# Designing a minibinder against a Thiomicrospira isomerase

The target is a Thiomicrospira protein annotated as 1-(5-phosphoribosyl)-5-((5-phosphoribosylamino)methylideneamino)imidazole-4-carboxamide isomerase, or possibly one domain of it.

Target sequence: MSSMPVVTDIKIKQKSCLLVASFNTGEVFEYSFEYLRVFSPSAEVTGHTPDQAVLQLNKQKVNIEGIVPVGNYAIQIHFNDGHNSGIYSWDTLYSLGKNYQTNWQDYLAKVAKIAQSKVENKQGQTP

The starting binder has 87 residues: MKEKKYHKFTISIDDGKNSGEIELSVPDGSSIDELERIFKEQVRNSDLSEEAKEIIIDFLSDRKILKQLKEFIQAFPNKGLKLEFEI

The target's site comprises an exposed strand from T8 to K13, flanked by V7 and Q14, and a neighbouring surface formed by E65 to P69, N72, I75 and W90. The binder's third strand pairs with the exposed strand, while its third helix and the following loop cover the surface alongside.

All structures and binding effects here come from prediction, with none measured. Each candidate is built from, and compared with, the reference, the best design so far. Edits always refer to the binder.

## The loop and its neighbours

With L81G and E84R, the binder's predicted hold on the target loosens greatly. In the reference, loop residue L81 rests against target V7, T8 and D9, and strand residue E84 forms a salt bridge with target K11. The candidate has no reliable pose. Glycine removes a hydrophobic side chain and arginine brings positive charge toward a lysine, so either could be responsible.

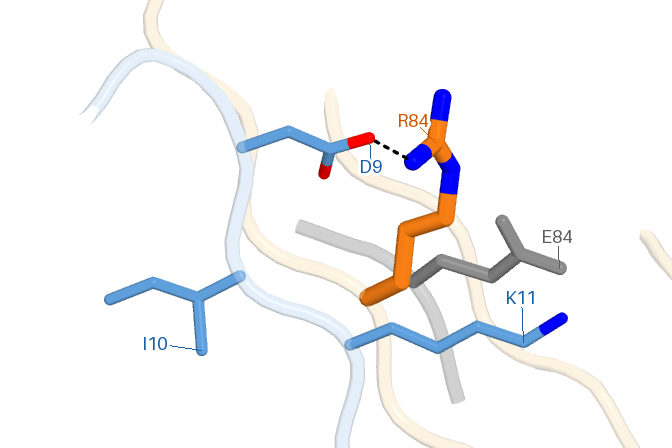
E84R near target D9, I10 and K11, with the old side chain gray, the new one orange and target residues blue, as in all close-ups. These views use one predicted model apiece and draw its polar contacts as dashes; the text goes by what most predictions agree on, which may be fewer bonds.

In predicted binding, the F72H and F76Y variant is severely impaired. F72, on the helix, covers target I67 and P69, while F76, in the loop, meets target P69, N72 and W90. Both edits add polarity against a largely nonpolar surface, which may explain why no dependable pose emerges.

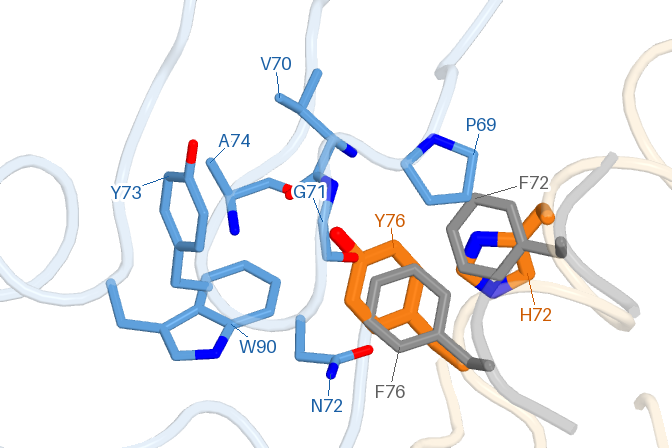
F76Y and F72H near target P69, N72 and W90, with the variant laid onto the earlier design's pose.

F76L with L81Y leaves the computed hold looser than that of the reference. L76 makes no lasting target contact. Y81 keeps target V7 and T8 and trades D9 for I10 and W90, while binder E86 gains a salt bridge to target K13. These gains apparently do not offset the cost of the pair.

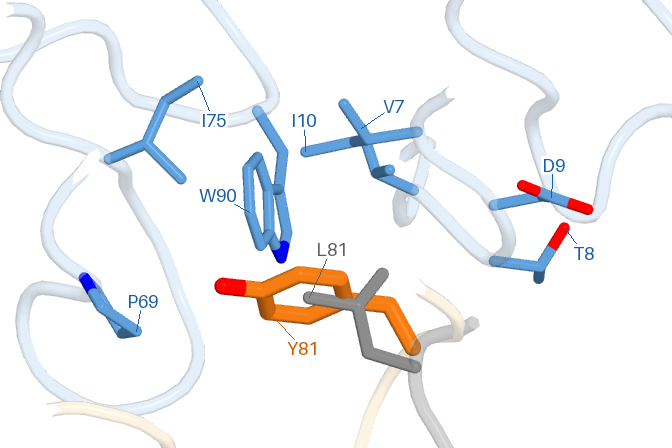
L81Y among target V7, T8, I10 and W90.

The predicted verdict on F76R with E84S is that it stabilizes binding, and this candidate becomes the reference. R76 retains only target P69. S84 gives up the K11 salt bridge but preserves the backbone hydrogen bonds to target I10 and I12. Elsewhere, binder F59 and Q68 gain target Q14 and E65, respectively, and L81 leaves target D9. The contacts do not readily explain the improvement, but they show that the phenylalanine and that salt bridge are dispensable together.

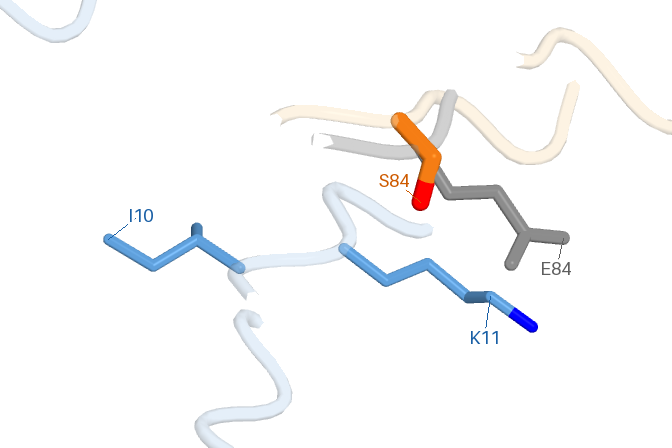
E84S beside target I10 and K11.

## The helix and the paired strand

What F72M and R76F do to predicted binding is weaken it greatly. The restored F76 reaches target P69, I75 and W90, but binder L81 loses W90, and M72 keeps target I67 without P69. A flexible methionine may cover this patch less well than a flat ring, although the reversal at 76 could also contribute.

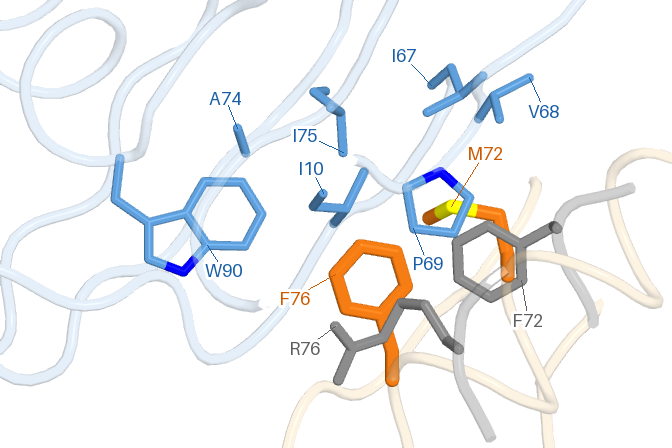
F72M and R76F near target I67, P69, I75 and W90.

With Q68A and K82E, the modelled hold tightens, and both edits pass into the reference. Alanine largely withdraws from target E65 and G66, and binder K64 gains a salt bridge to E65, perhaps using the vacated space. E82 keeps the backbone hydrogen bonds to target T8 and I10 and the contact with D9. Glutamate beside aspartate is not an obvious advantage, and neither edit can be credited separately.

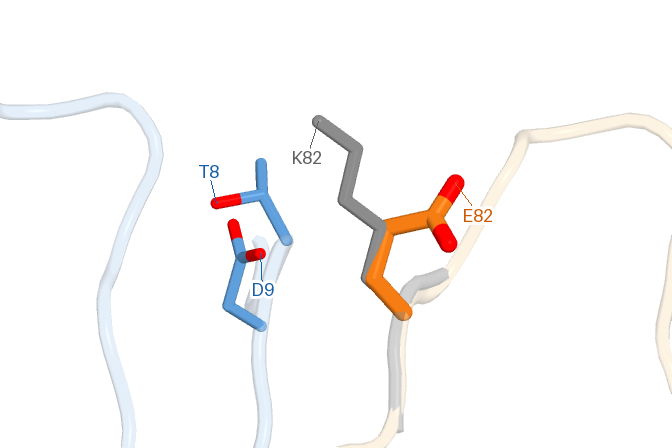
K82E beside target T8 and D9.

The A68L and F72M variant is heavily impaired in predicted binding. L68 makes fuller contact with target G66 than alanine does, but M72 again loses target P69, now touching I12 and I67. Binder I87 also loses target Q14, which F85 picks up. The pattern suggests an interface that has shifted unfavourably.

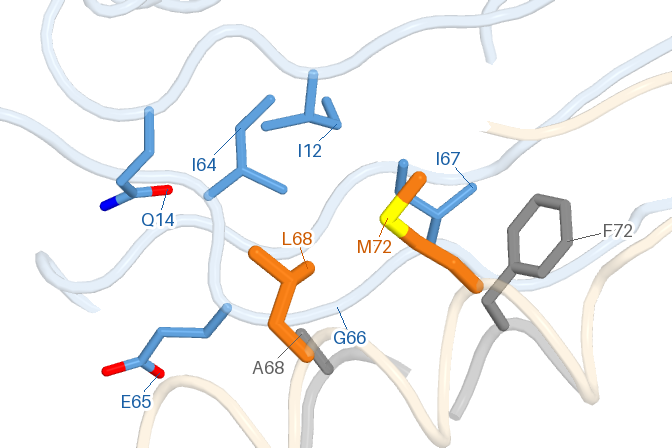
F72M and A68L near target I12, G66 and I67, with the old binder laid onto the new pose.

F72L with E86D leaves the expected hold far looser, and the binder cannot be placed reliably. Leucine removes the ring over target I67 and P69. Aspartate shortens a residue that touches target K13 and makes backbone hydrogen bonds to I12 and Q14. It also suits strands less well than glutamate, so both edits are suspect.

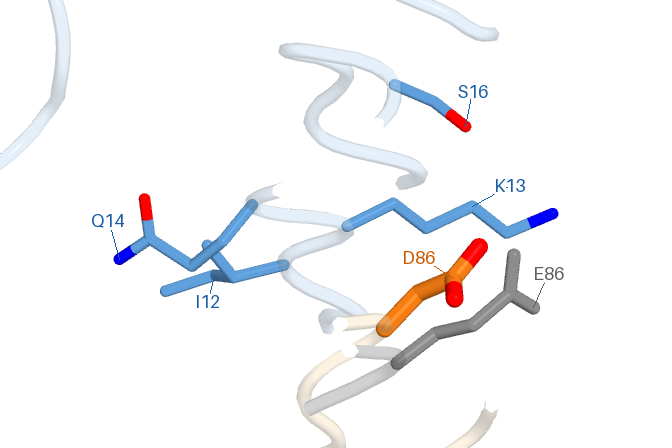
E86D near target I12, K13 and Q14.

A75G with E82K is predicted to destabilize binding. Glycine loses most of the contact that A75 makes with target P69 and may also loosen the helix. K82 keeps the same partners as glutamate, target T8, D9 and I10. Any attraction between lysine and D9 appears insufficient to compensate.

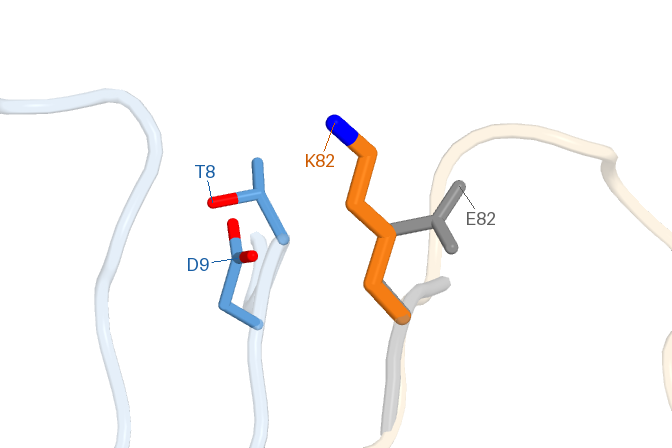
E82K beside target T8 and D9.

F72M and A75G together weaken computed binding sharply, leaving no trustworthy pose. Both original residues lie against target P69, and each replacement has already lost or weakened that contact in other candidates. Uncovering the proline from two positions plausibly unseats the helix.

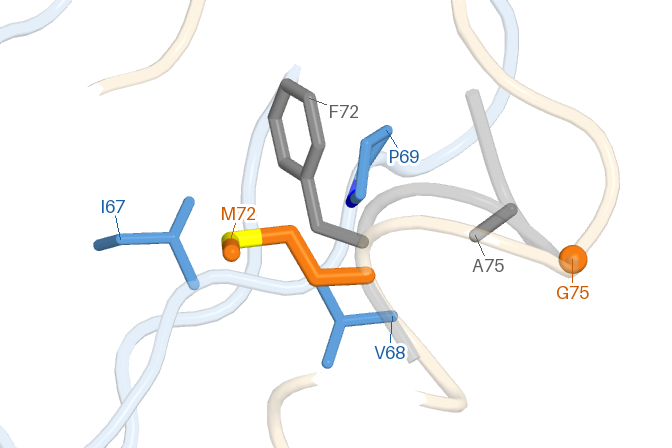
F72M and A75G near target I67, V68 and P69.

With D14I and E71I, the predicted hold loosens greatly. Binder position 14 has no persistent target contact in either form. On the helix, E71 only grazes target V68 and H78, whereas I71 settles against V68. However, binder F72 loses target I67 and binder P77 loses target P69, so the new hydrophobic contact may come at the expense of the helix's seating.

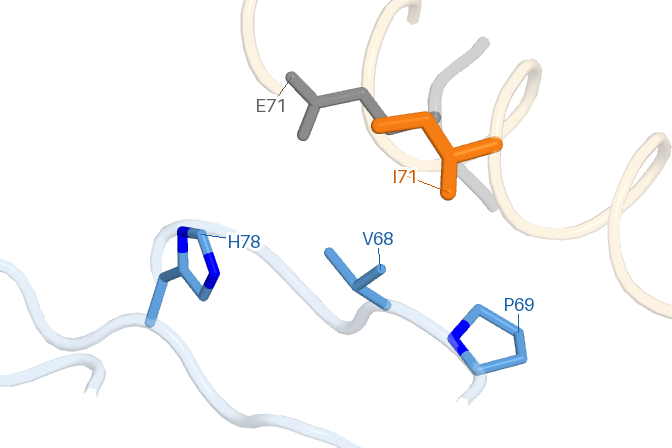
E71I near target V68, P69 and H78.

## The loop and the hydrophobic surface beside the strand

In modelled binding, the L81V and E82K variant is much impaired. L81 in the reference touches target V7, T8, I10 and W90. The shorter valine loses T8, and binder P77 loses target P69, while K82 preserves the contacts of E82. Valine may fill this space too poorly to hold the loop in position.

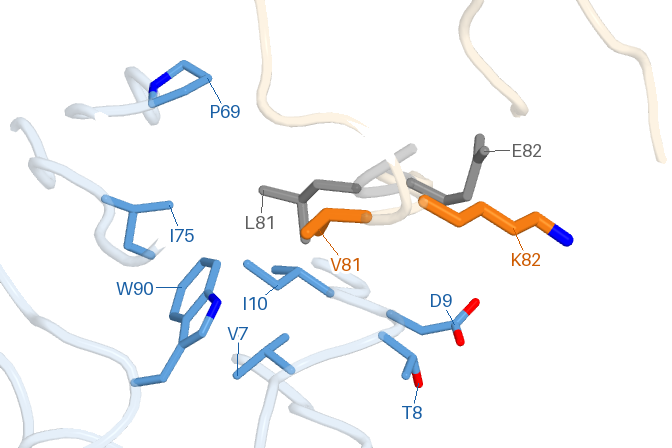
L81V and E82K near target V7, T8, D9, I10 and W90.

F72M with L81V leaves the predicted hold far looser than the reference's, with no credible pose. The pair alters both the ring over target I67 and P69 and the leucine between target V7 and W90, probably compromising both hydrophobic anchors at once.

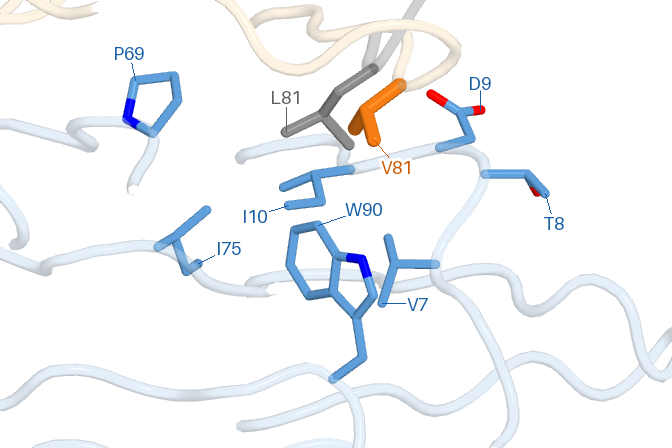
L81V among target V7, T8, I10 and W90.

The prediction for I65S with E86K is strongly destabilizing, and the binder's placement is uncertain. Helix residue I65 only brushes target Q14, so serine may matter more to the binder's own packing. Lysine at 86 would bring a like charge toward target K13, which the original glutamate complements.

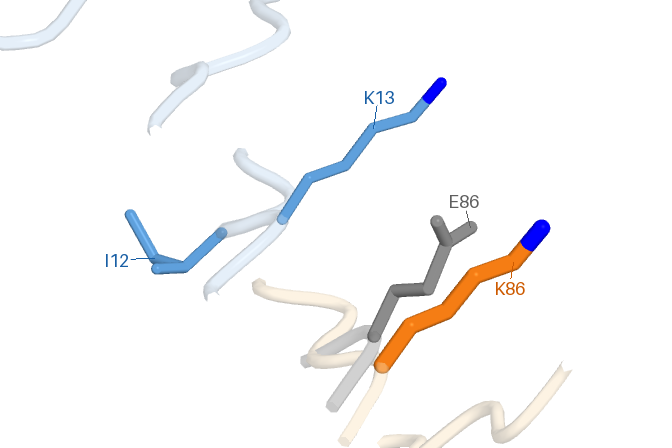
E86K near target I12 and K13, with the variant laid onto the earlier design's pose.

What R76M and L83W do to expected binding is weaken it substantially. Position 76 only skims target P69 with either side chain. L83 touches target I10, whereas tryptophan extends to I67, P69 and I75 as well. Binder F72 and I87 lose target I67 and Q14, respectively, and E82 comes close to the like-charged target D9. The bulky ring seems to displace its neighbours.

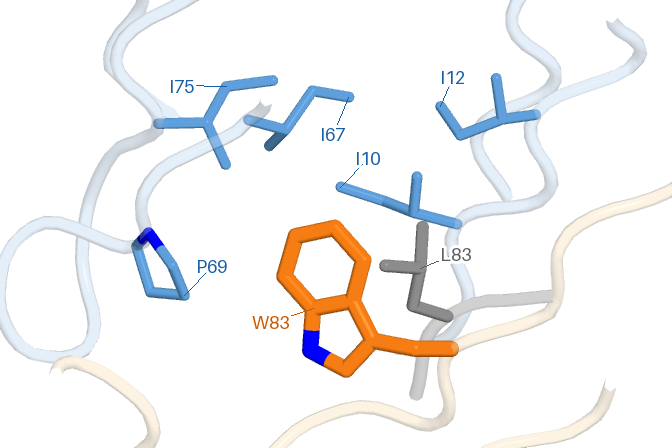
L83W among target I10, I67, P69 and I75.

With P77S and L81R, the computed hold loosens drastically and no convincing pose remains. Serine removes a rigid loop residue that rests on target P69. Arginine puts a charge where leucine meets target V7, I10 and W90, a setting unlikely to accommodate it.

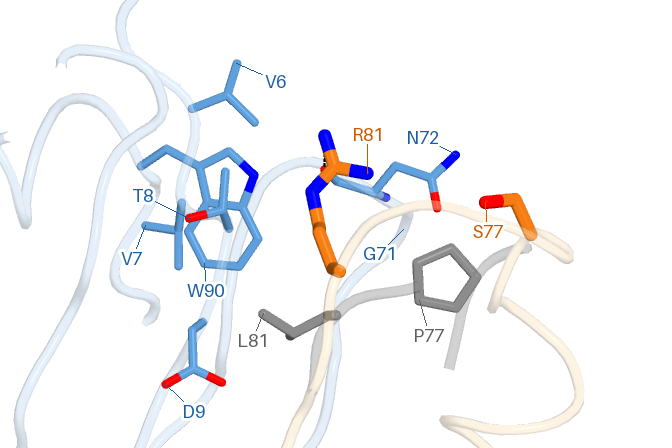
L81R and P77S near target V7, N72 and W90.

## The resulting interface

The best design overall carries Q68A, F76R, K82E and E84S. It is predicted to bind far better than the starting binder, with a confidently modelled interface.

Final sequence: MKEKKYHKFTISIDDGKNSGEIELSVPDGSSIDELERIFKEQVRNSDLSEEAKEIIIDFLSDRKILKALKEFIQARPNKGLELSFEI

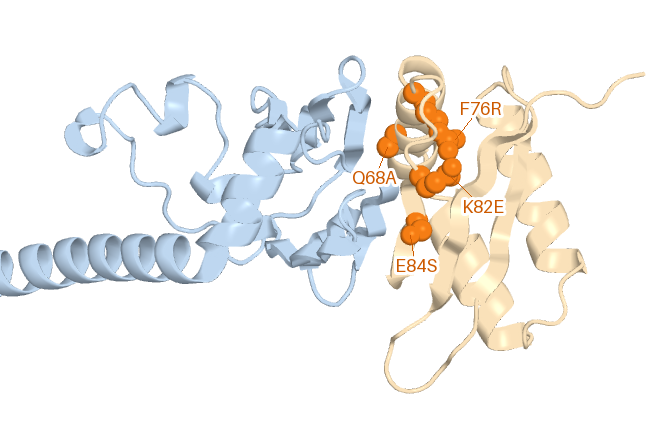
The whole final complex, with the target pale blue, the binder pale orange and side chains that differ from the start as orange spheres.

The predictions favor a binder whose residues 82, 84 and 86 pair through their backbones with target T8, I10, I12 and Q14. Serine suffices at 84, and glutamate suits position 86 beside target K13. Along this strand, hydrophobic L83, F85 and I87 meet target I10, I12 and Q14.

Beside the strand, they favor phenylalanine at 72 over target I67 and P69, alanine at 75 and proline at 77 against P69, and leucine at 81 among target V7, T8, I10 and W90. Every candidate replacing F72 or L81 fares worse, although edits always come in pairs, so individual preferences remain inferences. At the margins, the favored combination is arginine at 76, glutamate at 82 and a small residue at 68, with binder K64 reaching target E65.

The predictions argue against polar replacements at the hydrophobic anchors, glycine at 75, positive charge facing target K11 or K13, and larger side chains at 71 or 83 whose new contacts come at the cost of those made by F72.